The binder covered a patch of purine nucleoside phosphorylase where a tryptophan and several aliphatic side chains, carried on neighbouring helices, lay within a rim of loops and charged residues.

Target sequence: MTYDIAPHVEAFSTERNAELPYHAVQPNQVHGCKVREVTDALVSREELKGIDALVTNVVGIAISVRTADCIPILLYDPVHWAIAAVHAGWRGTLQRISTKTIEVMHELYGTSACDLKAVIGPGIGPDSYQIGFEVADAFQKAGFPMEQILEDHGEITSESQNSMSGGLHLDLWLTNRLLLEEAGVCKENIHVFGICTYLNNDRFFSARREGVKCGRTINVIKMV

Starting sequence of the 64-residue minibinder: QKYYSPSMTAEEMFELYLKFKNAGDEDALLDFLEQASEDPLSPEVDIFFVKAFYYAEETGTELP

Computed backbone of the complex, before any changes:
């Protein structure tokens, strides 16, 4: 799945069984909120342990994040020629990893949020993303707009637990879009593709559907 | 090292989290958190992470 961000920016998410066309730097993700600059394509995963977002201004370095339901966010600064790849599950979203990534780009490259182009790629959608009360309570206490991002799908039964119907559902696509807007990214520059990995499991890996040992979608951005 | 089992309760996970955190064993802590994060089907994992998040805020510490 290829994203048309800019003529000299290659951005894509791998479909199931697709191979990467080239090496892309990957962090050793822990669903945290730490961001790291990449200046060398040969940086080891050991050096990137505990990192869930990457940034670079080096043309020719591909950066990436791995997902199987979590939200991938790709950022491009056309003014300063900088890119980011962000891994946003519910914990990273709660801790505002996309906002922290923009702050790092500002500190390193002078990035202004209003100039950014953003892509929210394939991830688990609100129709499928059932959460517990404790997660919903954490978002409410952190000041998120629960009336917009949370939906009650009714009673949880043995059947509904197996089908991801019922219970509280969280919209991580909208939540991350709202975080980008709050950081100053212009609405017209945010593209939410709205492809649910749980419902489109023929194309994309879903850990919630397949379990812990499934493959990963690789979400890549590179300036050429 | 395998630290996480799908049968663990949120309380068992939190006790292990505190053990590694108090010992300063960051490699074991990160390995445990990574292993727990890969289980999307356990509600106990989500409960544990919420508990760890509140603990980190209350103590002024970082959740890795």
């Amino acid at each position: 799945m290829t994203y048309d961000i800019a003529p000299h920016v290659e951005a894509f998410s791998t479909e199931r069984n697709a191979e990467l066309p080239y090496h892309a730097v990957q962090p050793n993700q822990v669903h945290g909120c730490k961001v790291r600059e990449v200046t060398d394509a040969l940086v080891s995963r050991e050096e990137l342990k505990g990192i869930d977002a990457l940034v670079t201004n080096v043309v020719g370095i591909a950066i990436s994040v791995r997902t199987a339901d979590c939200i991938p966010i790709l950022l491009y600064d056309p003014v300063h020629w900088a890119i980011a790849a962000v891994h946003a599950g519910w914990r990273g979203t709660l801790q505002r990893i996309s906002t922290k990534t923009i702050e790092v780009m500002h500190e390193l490259y002078g990035t202004s949020a209003c100039d950014l182009k953003a892509v929210i790629g394939p991830g688990i959608g609100p129709d499928s993303y059932q959460i517990g009360f404790e997660v919903a309570d954490a978002f409410q206490k952190a000041g998120f707009p629960m009336e917009q991002i949370l939906e009650d799908h009714g009673e949880i039964t043995s059947e509904s637990q197996n089908s991801m119907s019922g219970g509280l559902h969280l919209d991580l696509w909208l939540t991350n879009r709202l975080l980008l807007e709050e950081a100053g990214v212009c609405k017209e520059n945010i593209h939410v593709f709205g492809i649910c990995t749980y419902l489109n499991n023929d194309r994309f890996f879903s850990a919630r559907r397949e379990g812990v040992k499934c493959g990963r979608t690789i979400n890549v951005i590179k300036m050429v | 090292q395998k630290y996480y089992s799908p049968s663990m309760t949120a309380e068992e996970m939190f006790e292990l989290y505190l053990k590694f955190k108090n010992a300063g064993d960051e490699d074991a802590l990160l390995d445990f958190l990574e292993q727990a994060s890969e289980d999307p089907l356990s509600p106990e994992v989500d409960i544990f992470f919420v508990k760890a998040f509140y603990y980190a805020e209350e103590t002024g510490t970082e959740l890795p």

All structures and outcomes reported here were computed from a structural model and remain plausible but untested predictions.

Initially, the binder's third helix laid D46, F49, V50 and F53 across the surface around target W90. On its second helix, D27 and D31 formed salt bridges with target K49, and the intervening loop reached target R208. Each trial altered the parent, the best binder so far, and was compared with it.

In trial 1, E26Q left predicted binding essentially unchanged. Neither side chain made a lasting target contact from this second-helix position, so the charge probably mattered little. The substitution was not kept.

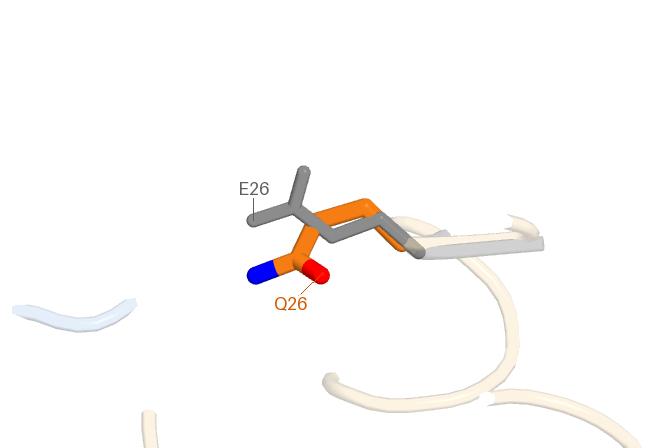
Binder substitution E26Q, with the old side chain gray and the new one orange; target residues, blue in other close-ups, are too distant to be drawn. Only one of the repeated predictions is pictured each time, with dashes for its possible hydrogen bonds; the description keeps to bonds found in a majority of the models.

Trial 2 combined P43A and F49M in the third helix, with no appreciable effect on predicted binding. Position 43 stayed clear of the target, while methionine lay against target W90 and R91 as phenylalanine had. A flexible hydrophobic chain could apparently replace the ring, but the parent was retained.

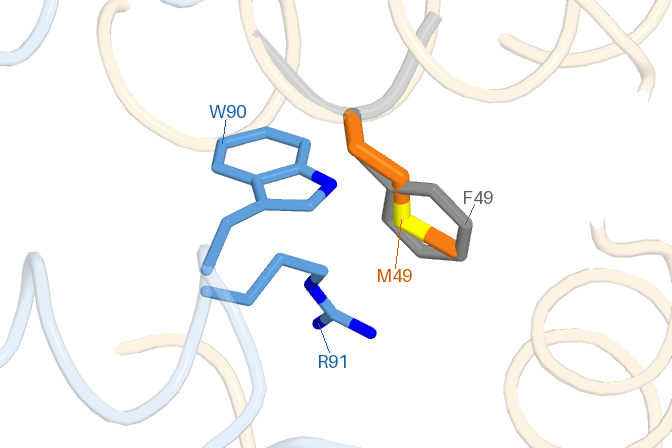
Binder F49M beside target W90 and R91.

E38K and I47W, in trial 3, were likewise predicted to be neutral and were set aside. Binder residue 38 only grazed target V212 with either charge, and tryptophan met target E134 just as isoleucine had. Nearby contacts shifted, but the larger ring found no additional partner.

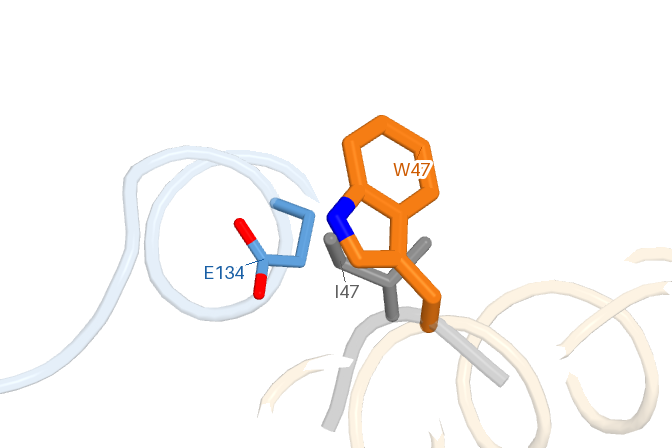
Binder I47W with target E134.

In trial 4, D39N with F53L made little difference to modelled binding, and the parent stood. Asparagine preserved the loop's contact with target V212. Leucine kept target Q95 and exchanged target L94 for W90, suggesting that position 53 did not require an aromatic ring.

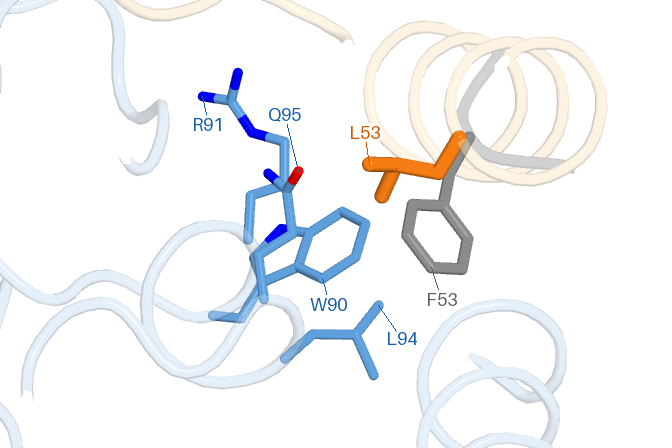
Binder F53L among target W90, R91, L94 and Q95.

Trial 5 paired E38Q with V50A and was predicted to impair binding. Position 38 remained marginal, whereas the third-helix valine, which had nestled among target W90, E134, V135 and A138, became an alanine that reached only E134. Lost hydrophobic packing was the likelier cause, although the substitutions were not separated. Both were discarded.

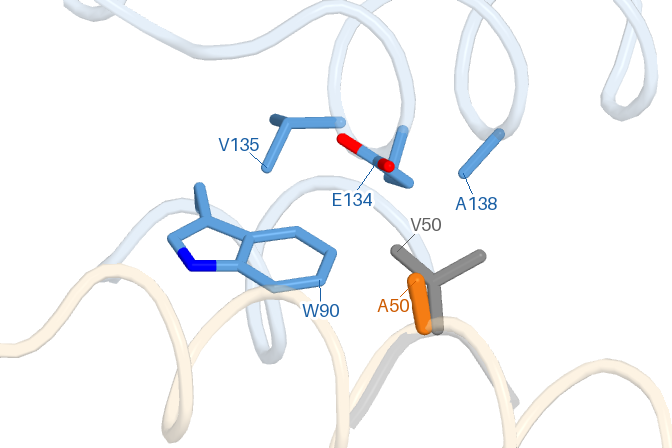
Binder V50A facing target W90, E134, V135 and A138.

With D27E and D39G in trial 6, predicted binding held steady, as did the parent. The salt bridge from position 27 to target K49 and the packing of position 39 against target V212 both faded to glancing contacts, so neither seemed essential.

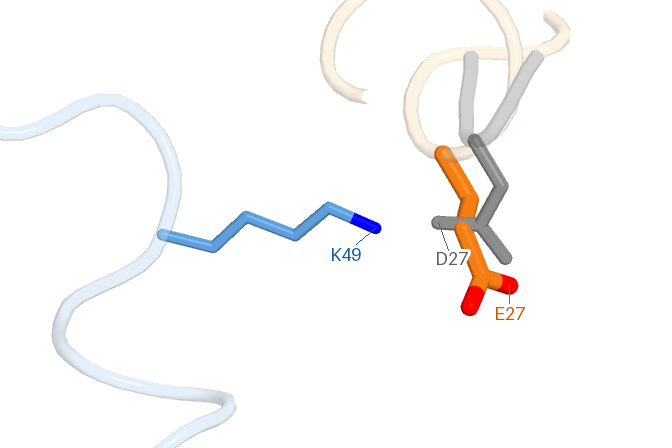
Binder D27E near target K49.

Trial 7, D27H with D46L, was predicted to impair binding severely and was rejected. Binder D27 had paired with target K49, while binder D46 had hydrogen-bonded to target W90 and rested against it and V135. The variant could not be placed reliably, leaving no new contacts to interpret. Leucine may have fitted poorly in the small aspartate's site, but the histidine could also have contributed.

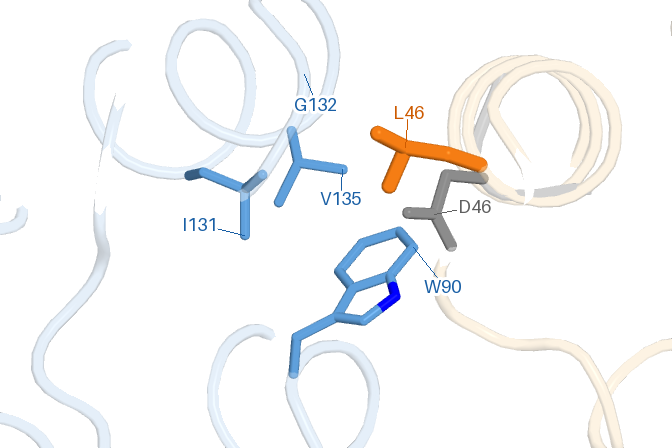
Binder D46L, overlaid on the parent's pose, with target W90, I131, G132 and V135.

F49I alone, in trial 8, impaired predicted binding and was dropped. Isoleucine still touched target W90 and R91, although binder D46 lost its hydrogen bond to target W90 and binder D39 left target V212. Since methionine had been tolerated, branching close to the helical backbone may have been the difficulty.

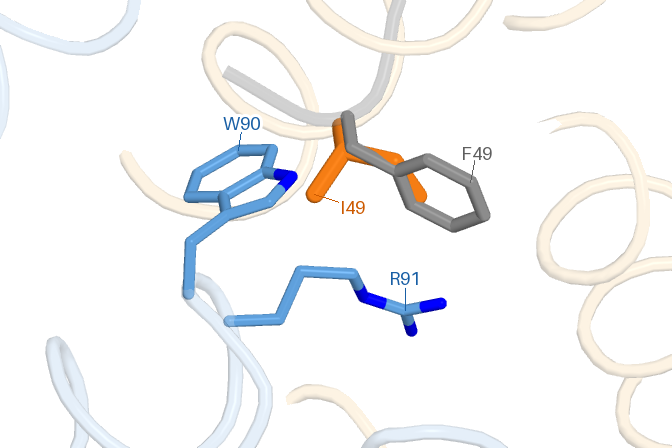
Binder F49I against target W90 and R91.

In trial 9, P40Y was predicted to improve binding. The loop proline had lain against target A207, R208 and V212; tyrosine kept A207 and V212 and added a hydrogen bond to target R216. Binder F53 also gained contacts with target W90 and R91. The longer, polar-tipped side chain may therefore have helped both directly and by reseating the binder. This variant became the parent.

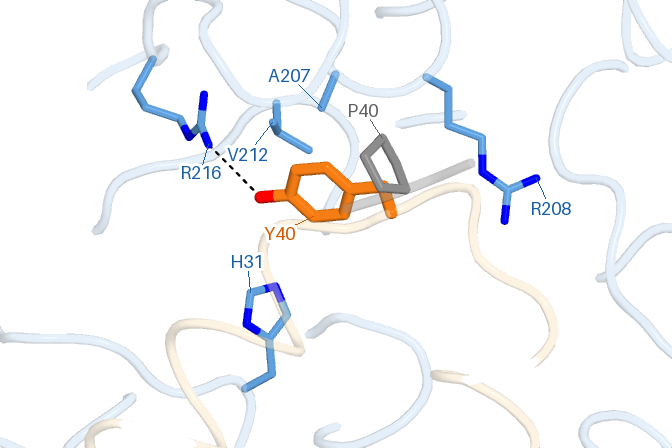
Binder P40Y with target A207, R208, V212 and R216.

Trial 10 introduced F53I and P64N, which together improved predicted binding. Isoleucine gave up target W90 but retained R91, L94 and Q95. At the binder's C-terminus, where proline had merely brushed the surface, asparagine hydrogen-bonded through its backbone to target K34 and also bonded to the backbone of target G50. These bonds plausibly helped, as proline lacks hydrogen-bond donors, though neither substitution was tested alone. Elsewhere, binder D46 traded its hydrogen bond to target W90 for a salt bridge with target R91. Both substitutions were carried forward.

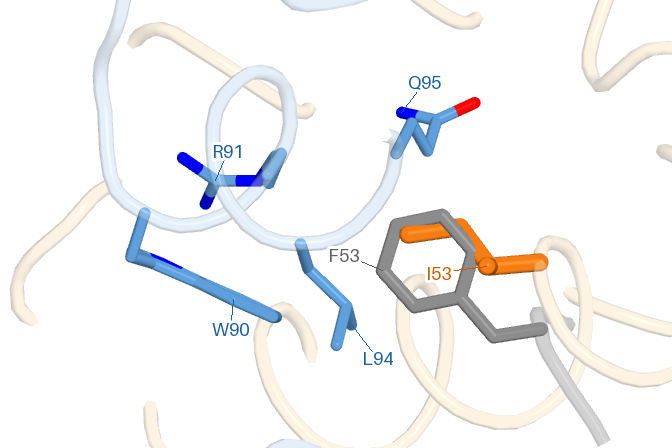
Binder F53I amid target W90, R91, L94 and Q95.

L41Q and V45K, in trial 11, were predicted neither to improve nor to impair binding. Glutamine engaged target R208 more fully than leucine had and hydrogen-bonded to the backbone of target Q130, while lysine lost valine's faint contact with target R91. Weaker engagement by binder Y40 and D46 may have offset the gains. Neither substitution was adopted.

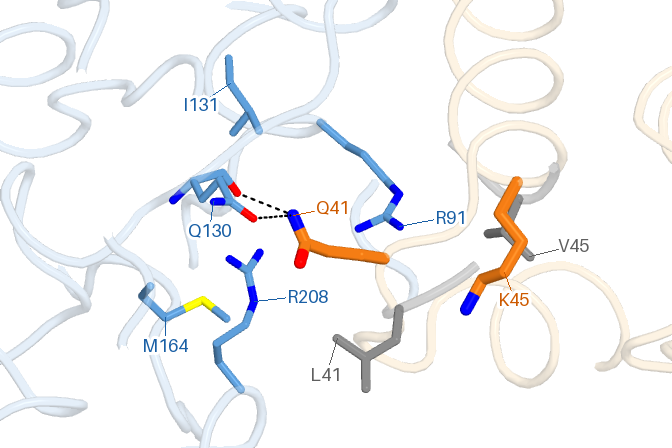
Binder L41Q and V45K with target R91, Q130, I131, M164 and R208.

In trial 12, D46Y greatly impaired predicted binding and was discarded. The aspartate had sat against target W90 and V135 while pairing with target R91, but no dependable arrangement emerged for the tyrosine variant. This single substitution showed the position to be sensitive, probably to added bulk, lost charge or both.

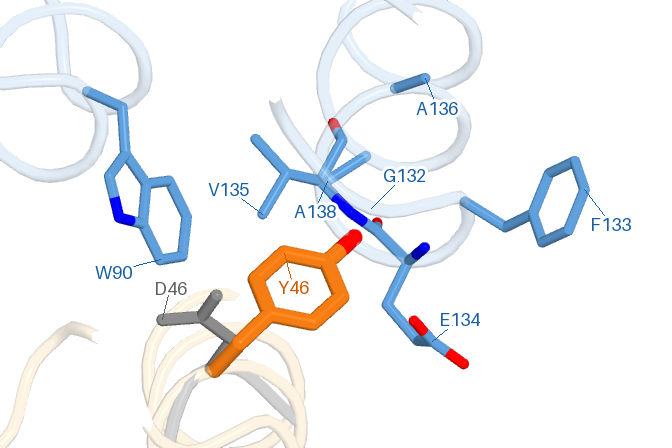
Binder D46Y, superimposed on the parent's pose, with target W90, G132, E134 and V135.

Trial 13 brought together L41W and N64K, and predicted binding was sharply impaired. Tryptophan extended the loop's packing to target M164 and R208, but binder Y40 lost target V212 and binder I53 lost target R91. Lysine forfeited the terminal hydrogen bonds and placed a positive charge beside target K34. Repulsion, displacement by the bulky ring or both could have been responsible, and the parent was kept.

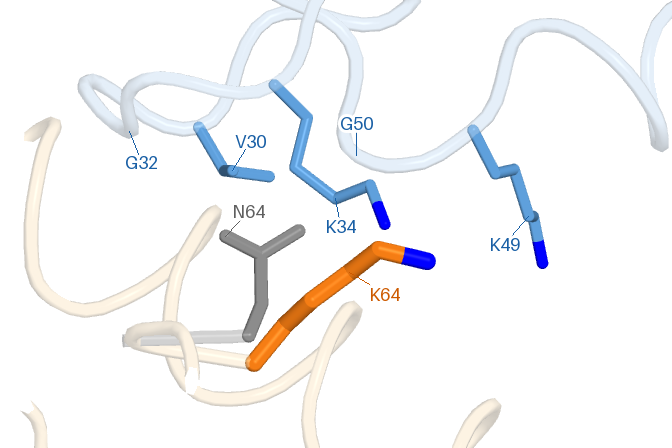
Binder N64K near target V30, G32, K34, K49 and G50.

D39P and Y40E, in trial 14, were predicted to improve binding. Glutamate exchanged tyrosine's contacts with target A207 and V212 for packing and a salt bridge with target R208, and binder L41 settled against target Q130, I131 and M164. Position 39 had no stable contact before or after, though proline may have stiffened the loop. Jointly, these changes appeared to outweigh the loss of salt bridges from binder D31 and D46, and the pair entered the parent.

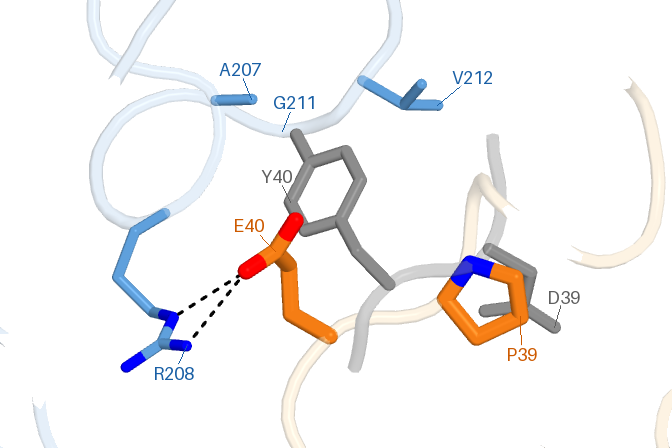
Binder Y40E and D39P with target A207, R208, G211 and V212.

Trial 15 tested D46I, which impaired modelled binding and was not retained. Isoleucine kept target W90 but lost V135, and binder E40 came close to the like charge of target D69. New salt bridges elsewhere evidently did not compensate. A larger, uncharged side chain again seemed ill suited to this site.

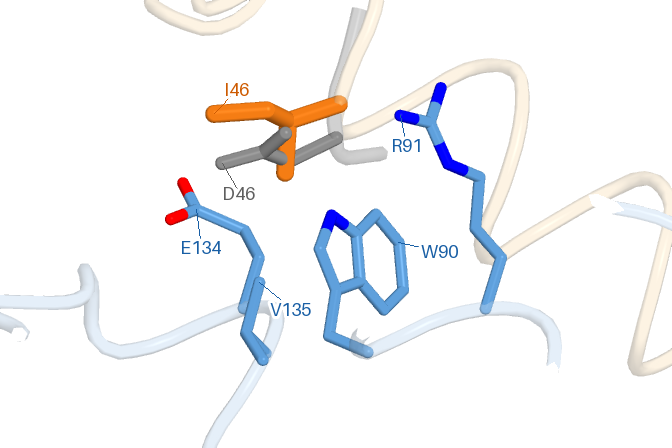
Binder D46I beside target W90, R91, E134 and V135.

In trial 16, E62D left predicted binding much as it was, and the parent stayed. Both acidic side chains lay against target K34, so the exact length of this tail residue appeared unimportant.

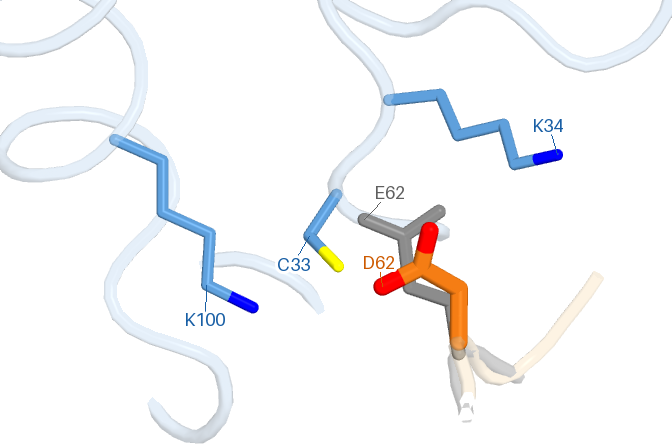
Binder E62D with target C33, K34 and K100.

The best design overall came from trial 14. It carried D39P, P40E, F53I and P64N relative to the starting binder and was predicted to bind far better, with a confidently modelled interface.

Final sequence: QKYYSPSMTAEEMFELYLKFKNAGDEDALLDFLEQASEPELSPEVDIFFVKAIYYAEETGTELN

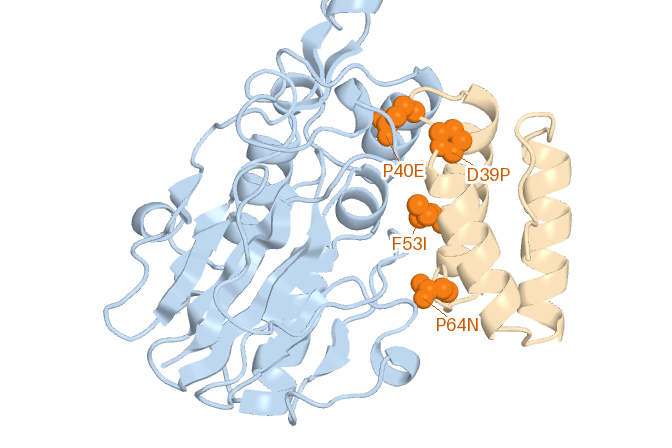
The final complex, with the target pale blue, the binder pale orange and side chains that differ from the start shown as orange spheres.

Taken together, the predictions favored a hydrophobic third-helix face over the region around target W90, with valine at binder position 50, phenylalanine or methionine at 49, and isoleucine, leucine or phenylalanine at 53. Aspartate was preferred at binder position 46, where every variant that replaced it fared worse even though its polar partners varied between parents. At the rim, the favored combinations set binder E40, flanked by P39 and L41, against target R208, and binder N64 within hydrogen-bonding reach of target K34 and G50. The predictions argued against larger hydrophobic residues at binder position 46 and isoleucine at 49 and, less certainly because they were tested in pairs, against alanine at 50 and tryptophan at 41 together with lysine at 64.